# Tuning an antibody against a BetI-type repressor domain

Target sequence: MNSSPPPLSLSITYKQAQRLTHYIQIFRRFAWENIEPTAERNAELRALQALHGRIMSKMDQHNESITLSIMPDERLAMKMMISHVLGRYQVSAATRERTLAIADLTALKSFLDGN

Starting antibody Fv: VH: EVQLQQSGPELVKPGASVKMSCKASGYTFTKGYLHWVKQKPGQGLEWIGYISPKSGYTKYNEKFKGKATLTSDKSSSTAYMELSSLTSEDSAVYYCARLNGNYYWGQGTLVTVSA VL: DIVMTQSPATLSVTPGDRVSLSCRASQSINDFVHWYRQKSHESPRLLIKYADELDSGIPSRFSGSGSGSDFTLSINSVEPEDVGVYYCQNIDNYLLTFGSGTKLEIK

Here is the predicted structure of the unmutated complex.
Amino acid sequence: MNSSPPPLSLSITYKQAQRLTHYIQIFRRFAWENIEPTAERNAELRALQALHGRIMSKMDQHNESITLSIMPDERLAMKMMISHVLGRYQVSAATRERTLAIADLTALKSFLDGN
Amino acid sequence: EVQLQQSGPELVKPGASVKMSCKASGYTFTKGYLHWVKQKPGQGLEWIGYISPKSGYTKYNEKFKGKATLTSDKSSSTAYMELSSLTSEDSAVYYCARLNGNYYWGQGTLVTVSA
Amino acid sequence: DIVMTQSPATLSVTPGDRVSLSCRASQSINDFVHWYRQKSHESPRLLIKYADELDSGIPSRFSGSGSGSDFTLSINSVEPEDVGVYYCQNIDNYLLTFGSGTKLEIK
């Protein structure tokens, strides 16, 4: 019998959601340009595309707080995205964008690791 | 200097098959993947599919499944496309191209299907 | 499949004109759009990556804009060498599709 973990519930602000869509796009560009095309890579990128679409749909409701249901296949893809994008910001110039991104991605990593 | 050198023009009869080549130089052949694109005379560009030389993984435009077969040979840094069951609709220039990472196109292979 | 619709089909201009070429995706593709120019009897040449990133060696008179489903390539002062067919290309979902092209001509 095969059992999947349940979806995770993530609550974030509208601003955090906007930035999360940006981090997803950074990784999707990197992967298209640099990661070996395999069925696994393509499945992970489709999972992030689906997540991105749901985030955009939730943002269209214009609520200050957004609750996302993170599917099991999206968790794995998010961990890969976080690892890459966090690493990029950690070695970049000190800016306000960098500070926010490191805080966002570190918190998201802790959330995923704790579940 | 990066180059994609394609094989010469082909004049073929309806019902036959043709196999064309795309020899890569100036970069590591197994890094990234190669796309194939069709252009009928005086018409636009139509994506056929891509192949990863590293793994042999292929992805096809559904329209070209059964028509085109993509292969590669790491030892000669050459990608191949075979077109089967040729008709006049297959008369076109066929490009190989890198459409991710470093972007460049071969010079094209003219295929003419004539009774 | 994502359909990329380009307009106009043909654009006839005078050197020095400012022009804009339109590309519309059938669904949101974020900024996953590239633009190419194909001169007569040549292979296509990448101009713009990811809606607005100019490729290396492309003159600064070219620019791109847009996000979601509506994208624009602009040339702020057309030169005679810019004659050719311009294609937009979707790369979102990694099943590539090209627009039908916009032919740029000099009057």

The target is a BetI-type transcriptional repressor C-terminal domain-containing protein from Ktedonobacteria. The site runs from Q25 to H52, over two helical stretches and the E36–T38 loop between them. Antibody residues are prefixed H: (heavy) or L: (light), target residues have no prefix, and numbering is sequential along each chain.

All structures and outcomes here are computed predictions, untested by experiment. Each variant is compared with the parent sequence, the best design so far, which changes only where stated.

## L:Y50→Q

L:Y50 lies against R29 and E33 and hydrogen-bonds to E33. What happens with glutamine there?

Result: Predicted binding is greatly reduced. No reliable complex emerges. Glutamine can hydrogen-bond, but probably cannot replace the ring's broad packing surface.

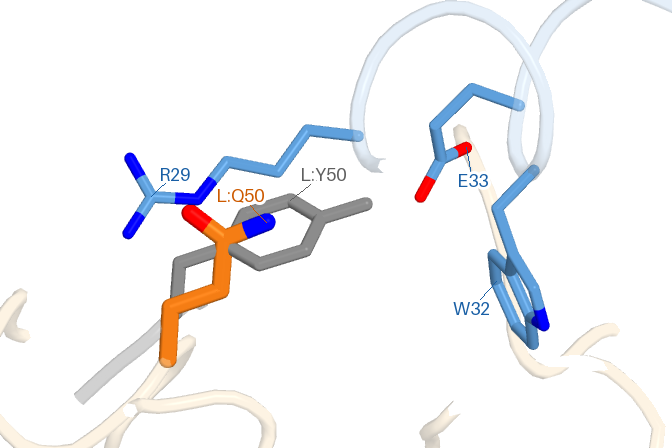
L:Y50→Q near R29, W32 and E33, with the old side chain gray, the new one orange and target residues blue. Dashes in these pictures mark polar contacts in a single prediction; only those that persist from model to model count as bonds in the text.

## H:Y57→P + H:N100→L

H:Y57 covers P37, T38 and A39 and hydrogen-bonds to N42, while H:N100 contacts W32 and bonds to its backbone. How do proline and leucine compare?

Result: The calculation strongly disfavors the pair. The antibody's placement becomes uncertain. Both substitutions remove hydrogen-bonding groups, and either could be responsible.

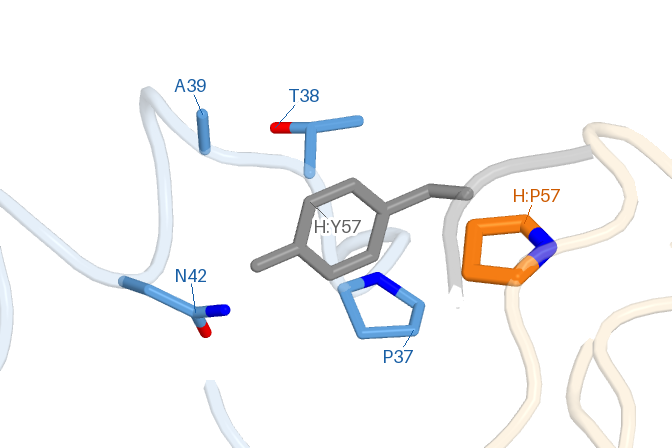
H:Y57→P beside P37, T38, A39 and N42.

## H:G101→R

H:G101, in CDR-H3, hydrogen-bonds to E33 through its backbone. What does adding an arginine side chain do?

Result: Predicted binding is essentially unchanged. Arginine keeps that bond and adds one to N34, but L:Y50 loses its packing against E33, possibly cancelling the gain.

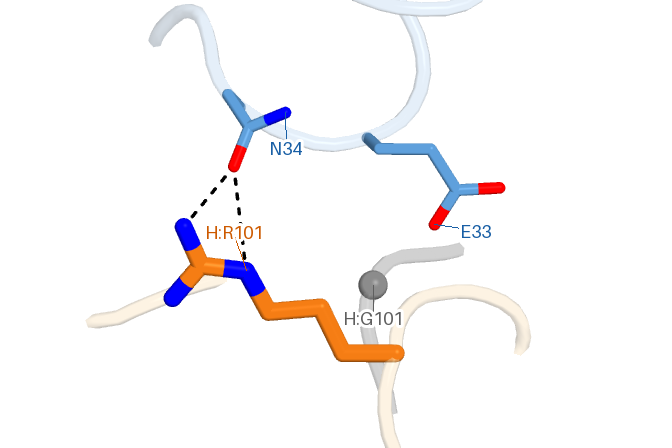
H:G101→R with E33 and N34.

## L:D31→Y + L:Y94→M

L:D31 forms a salt bridge with R29, and L:Y94 rests on W32 and L45. What follows from tyrosine and methionine in their places?

Result: Predicted binding is improved, and this variant becomes the parent sequence. L:Y31 trades the bridge for packing against Q25, while L:M94 still meets W32 and L45. H:G101 and H:Y103 lose their hydrogen bonds to E33. A better nonpolar fit may outweigh these losses, though neither substitution can be credited alone.

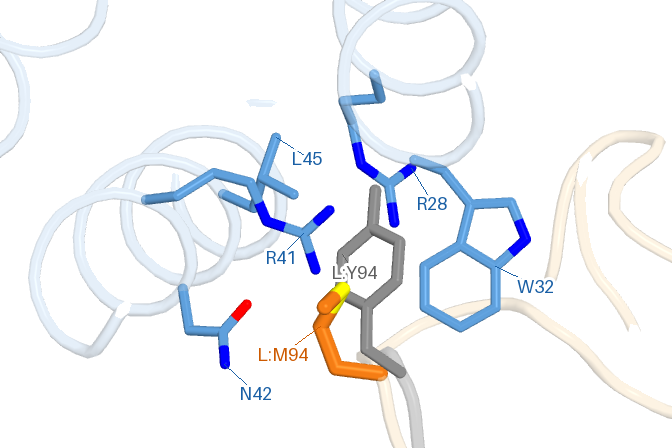
L:Y94→M among W32, N42 and L45.

## H:G101→N

H:G101 now only grazes E33. Does asparagine make a difference?

Result: Predicted affinity stays about the same. Asparagine also makes little contact with E33, apparently adding nothing useful.

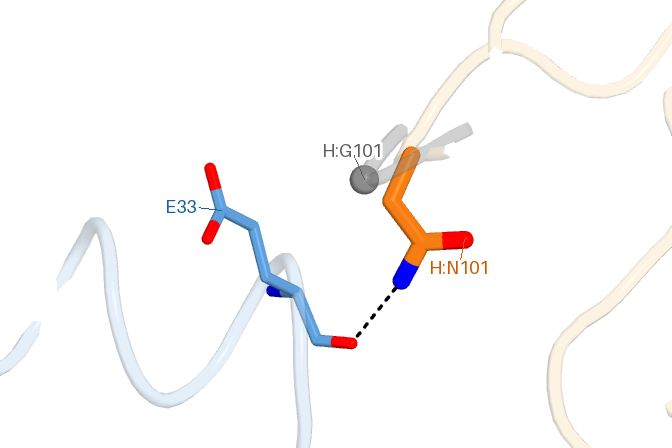
H:G101→N next to E33.

## L:E53→G

L:E53, in CDR-L2, forms a salt bridge with R29. What if its side chain is removed?

Result: The substitution is predicted to weaken binding. Glycine makes no lasting target contact. H:G101 and H:Y103 regain their bonds to E33, but these seem not to repay the lost charge pair.

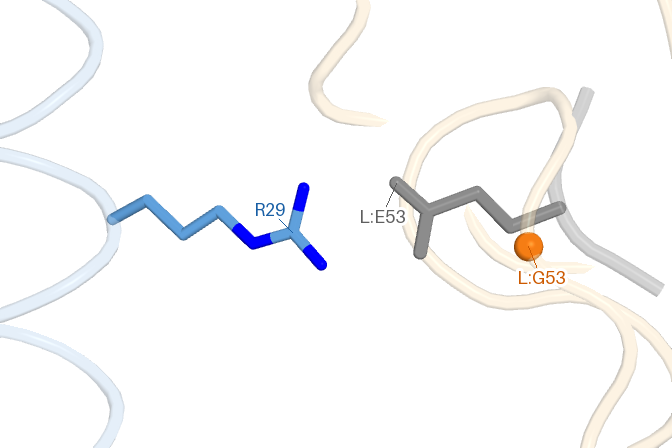
L:E53→G opposite R29.

## H:L99→E

H:L99, in CDR-H3, only brushes W32. How does glutamate fare there?

Result: The predicted effect is strongly negative. No dependable binding arrangement is found. So slight a contact does not explain this, although burying a charge near W32 could be costly.

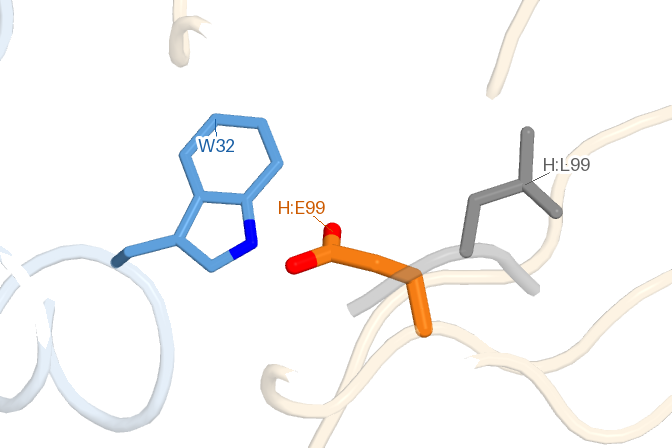
H:L99→E near W32.

## L:Y50→E + L:D92→H

L:Y50 engages R29 and E33, and L:D92 forms a salt bridge with R28. What do glutamate and histidine do here?

Result: Predicted affinity is far lower. The complex cannot be modelled with confidence. Losing the ring, placing an acid near E33 and removing R28's partner could each contribute.

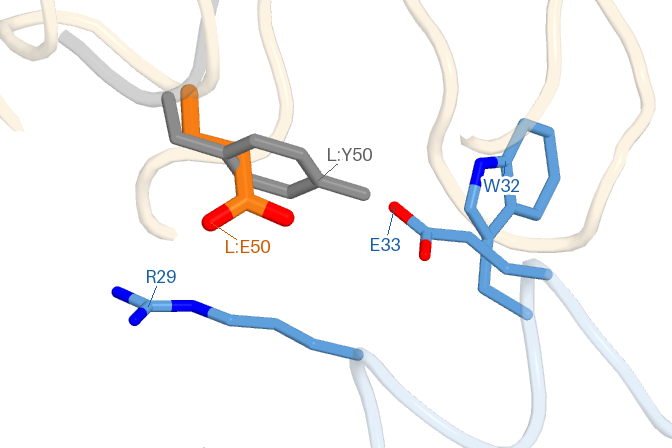
L:Y50→E with R29, W32 and E33.

## L:E53→Q

L:E53 pairs with the positive charge of R29. How does glutamine, similar in size but neutral, compare?

Result: Predicted binding is reduced. Glutamine scarcely contacts R29, and L:N30 stops packing against Q25, although the two heavy-chain bonds to E33 return. Together with the glycine variant, this suggests that the charge itself matters.

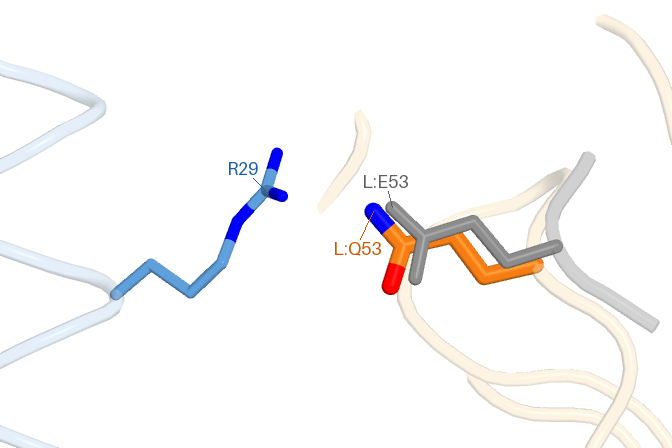
L:E53→Q beside R29.

## H:G101→K

H:G101 has only marginal contact with E33. What does lysine do in its place?

Result: The calculation favors lysine, which joins the parent sequence. It lies along E33 and hydrogen-bonds to N34. A long, positive side chain plausibly suits this acidic neighbor. Arginine also reaches N34 in the starting design without benefit, so packing or the surrounding sequence may make the difference.

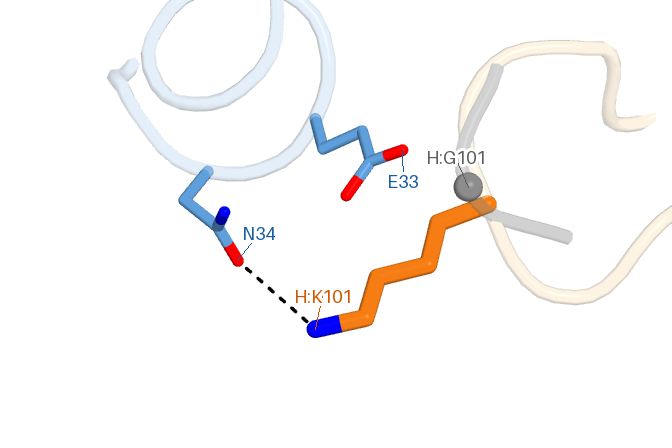
H:G101→K with E33 and N34.

## H:L99→F + L:F32→L

H:L99 lightly touches W32, while L:F32 sits against Q25, R28 and R29. What if the two exchange residue types?

Result: The exchange is predicted to weaken binding sharply. No trustworthy placement remains. Phenylalanine might crowd CDR-H3, or leucine might cover too little of the target helix.

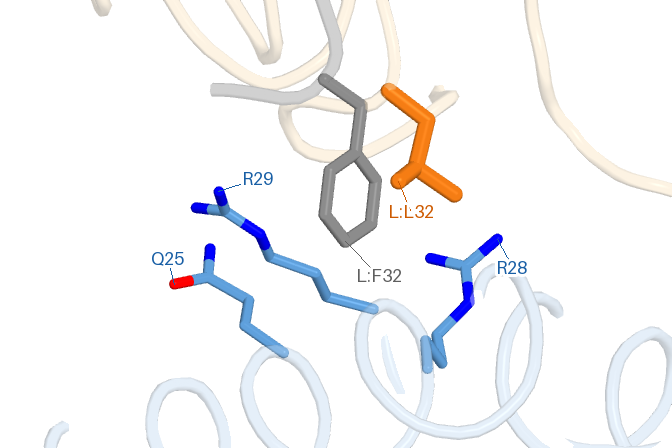
L:F32→L facing Q25, R28 and R29.

## L:Y31→E

L:Y31 rests against Q25. What comes of returning an acid to this position?

Result: Predicted affinity is lower. Glutamate hydrogen-bonds to Q25, and H:K101 and H:Y103 gain bonds to E33, but H:H35 no longer packs against W32. The lost packing may outweigh the new bonds in this parent sequence.

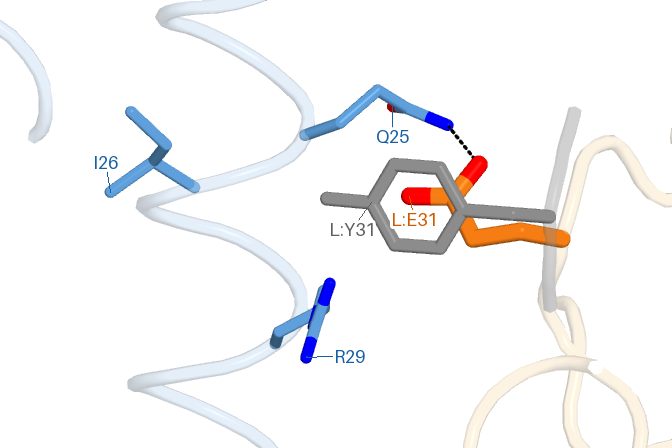
L:Y31→E near Q25, I26 and R29.

## H:N100→S

H:N100 touches W32 and hydrogen-bonds to its backbone. How does the smaller serine behave?

Result: The predicted effect is negative. Serine keeps the packing but loses the bond, probably because it is too short to reach.

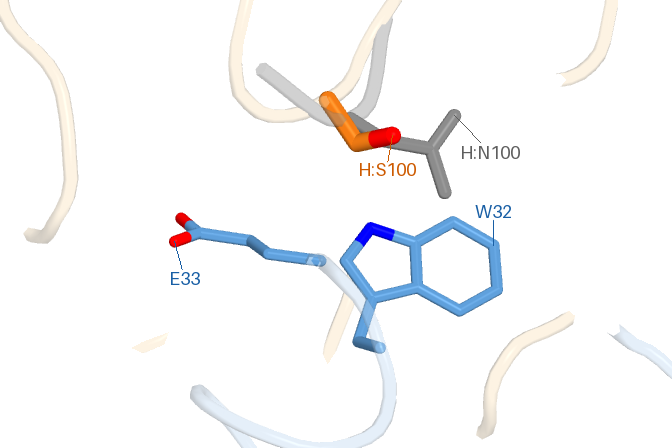
H:N100→S beside W32 and E33.

## L:F32→W + L:Y50→E

L:F32 covers Q25, R28 and R29, and L:Y50 meets R29 and E33. What happens with a larger ring at the first and an acid at the second?

Result: Predicted binding is severely reduced. The modelled complex is unreliable. This matches the other L:Y50 replacements, so tryptophan's own effect remains unknown.

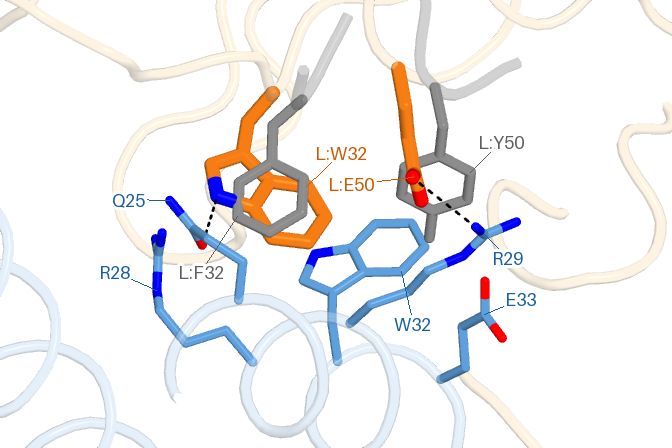
L:F32→W + L:Y50→E around Q25, R28, R29 and E33.

## H:Y33→A + L:I91→N

H:Y33 leans on P37 and hydrogen-bonds to R41 and the W32 backbone, while L:I91 hardly reaches W32. How do alanine and asparagine fare?

Result: Predicted affinity is higher, and both substitutions enter the parent sequence. H:A33 only skims P37, but L:N91 packs against W32, and the H:L99 backbone gains a hydrogen bond to W32. Removing the tyrosine may let W32 settle more snugly, though the two effects are not separated.

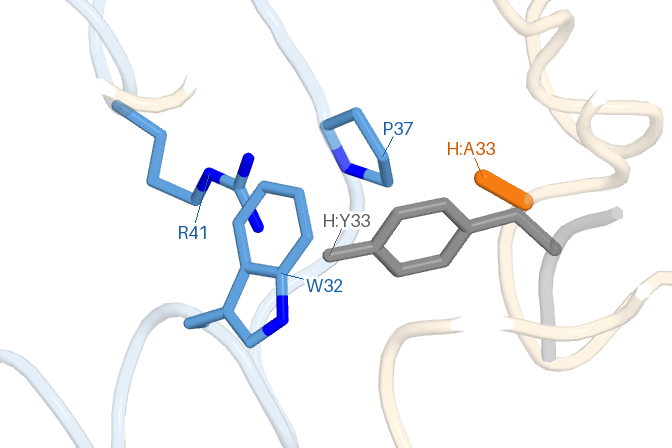
H:Y33→A with W32, P37 and R41.

## H:S52→A + L:D92→Y

H:S52 hydrogen-bonds to E36 and touches P37. L:D92 holds R28 through a salt bridge and a backbone bond, and also bonds to Q49. What do alanine and tyrosine change?

Result: This variant is disfavored by the calculation. Alanine keeps P37 but loses the E36 bond, and H:Y57 loses its packing against P37. L:Y92 keeps the backbone bond, lies against R28 and Q49 and bonds to target H52, giving up the salt bridge and the Q49 bond. The lost polar contacts are a likely cause.

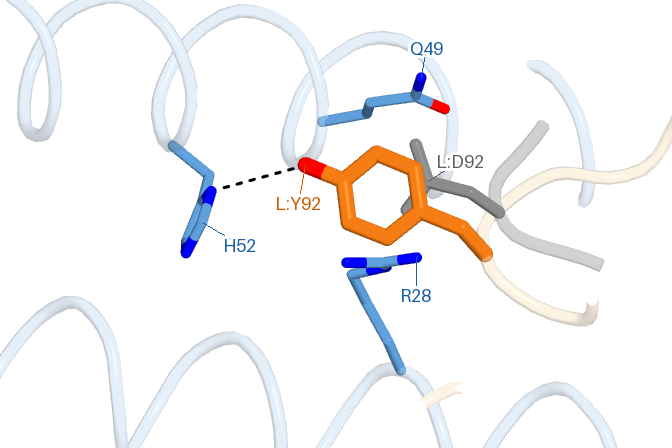
L:D92→Y near target R28, Q49 and H52.

## L:Y31→E alongside H:A33 and L:N91

L:Y31 still rests against Q25. How does glutamate compare in the present parent sequence?

Result: Predicted binding is about unchanged. Glutamate makes only faint contact with Q25, so the value of tyrosine here appears to depend on the rest of the interface.

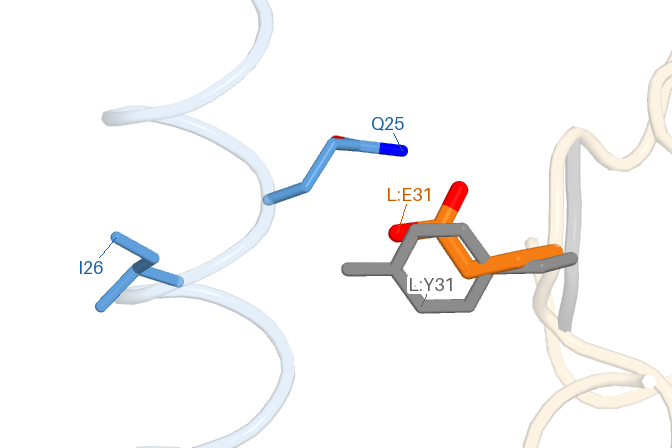
L:Y31→E beside Q25 and I26.

## L:Y31→E + L:D92→Y

L:Y31 contacts Q25, and L:D92 engages R28 and Q49. What if both are replaced together?

Result: The predicted effect is roughly neutral. L:E31 forms a salt bridge with R29, while L:Y92 loses the bridge to R28 but packs against R28 and Q49. H:N100 shifts its hydrogen bond from the W32 backbone to that of E33. Tolerance of L:Y92 here points to H:S52→A as the earlier liability, unless the new bridge is compensating.

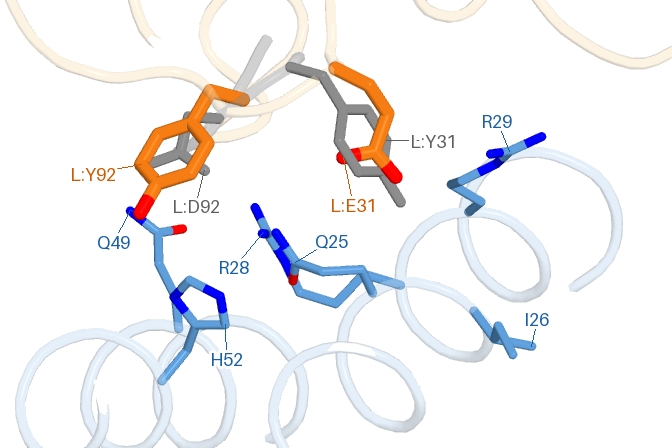
L:Y31→E + L:D92→Y among Q25, R28, R29 and Q49.

## The resulting design

The best design carries H:Y33→A + H:G101→K + L:D31→Y + L:I91→N + L:Y94→M. Its predicted binding is greatly improved over the start, and its interface is modelled with confidence.

Final sequence: VH: EVQLQQSGPELVKPGASVKMSCKASGYTFTKGALHWVKQKPGQGLEWIGYISPKSGYTKYNEKFKGKATLTSDKSSSTAYMELSSLTSEDSAVYYCARLNKNYYWGQGTLVTVSA VL: DIVMTQSPATLSVTPGDRVSLSCRASQSINYFVHWYRQKSHESPRLLIKYADELDSGIPSRFSGSGSGSDFTLSINSVEPEDVGVYYCQNNDNMLLTFGSGTKLEIK

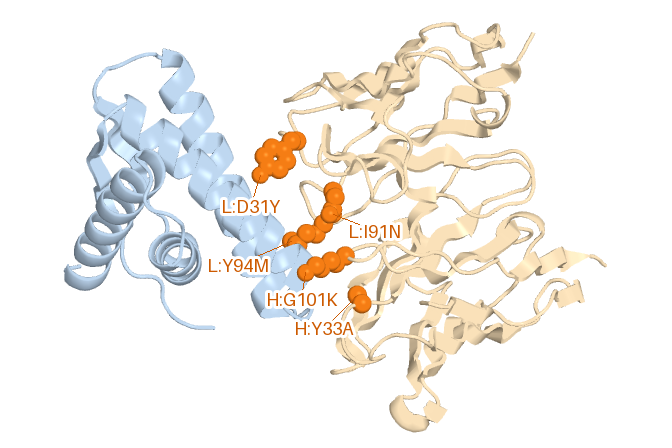
The whole complex, with the target pale blue, the antibody pale orange and the substituted side chains as orange spheres.

## What does this target want from a binder?

The predictions favor a close, uncharged surround for W32, supplied by H:H35, H:N100, L:N91, L:M94 and L:L96, with hydrogen bonds from H:N100 and the H:L99 backbone. Alanine at H:33 is favored together with L:N91, as is tyrosine at L:31 together with L:M94.

Along Q25, R28 and R29, they favor aromatic packing backed by negative charge, most clearly tyrosine at L:50 and glutamate at L:53. L:F32 and L:D92 also line this stretch, although L:31 and L:92 accept alternatives in some combinations. Lysine at H:101 suits E33 and N34, while H:Y50, H:S52 and H:Y57 cover the target loop and N42.

The calculations disfavor replacing L:Y50, neutralizing L:E53, shortening H:N100 to serine or putting an acid at H:99. Substitutions at H:S52, H:Y57 and L:F32 are also disfavored, but appear only in pairs, so their individual costs are uncertain.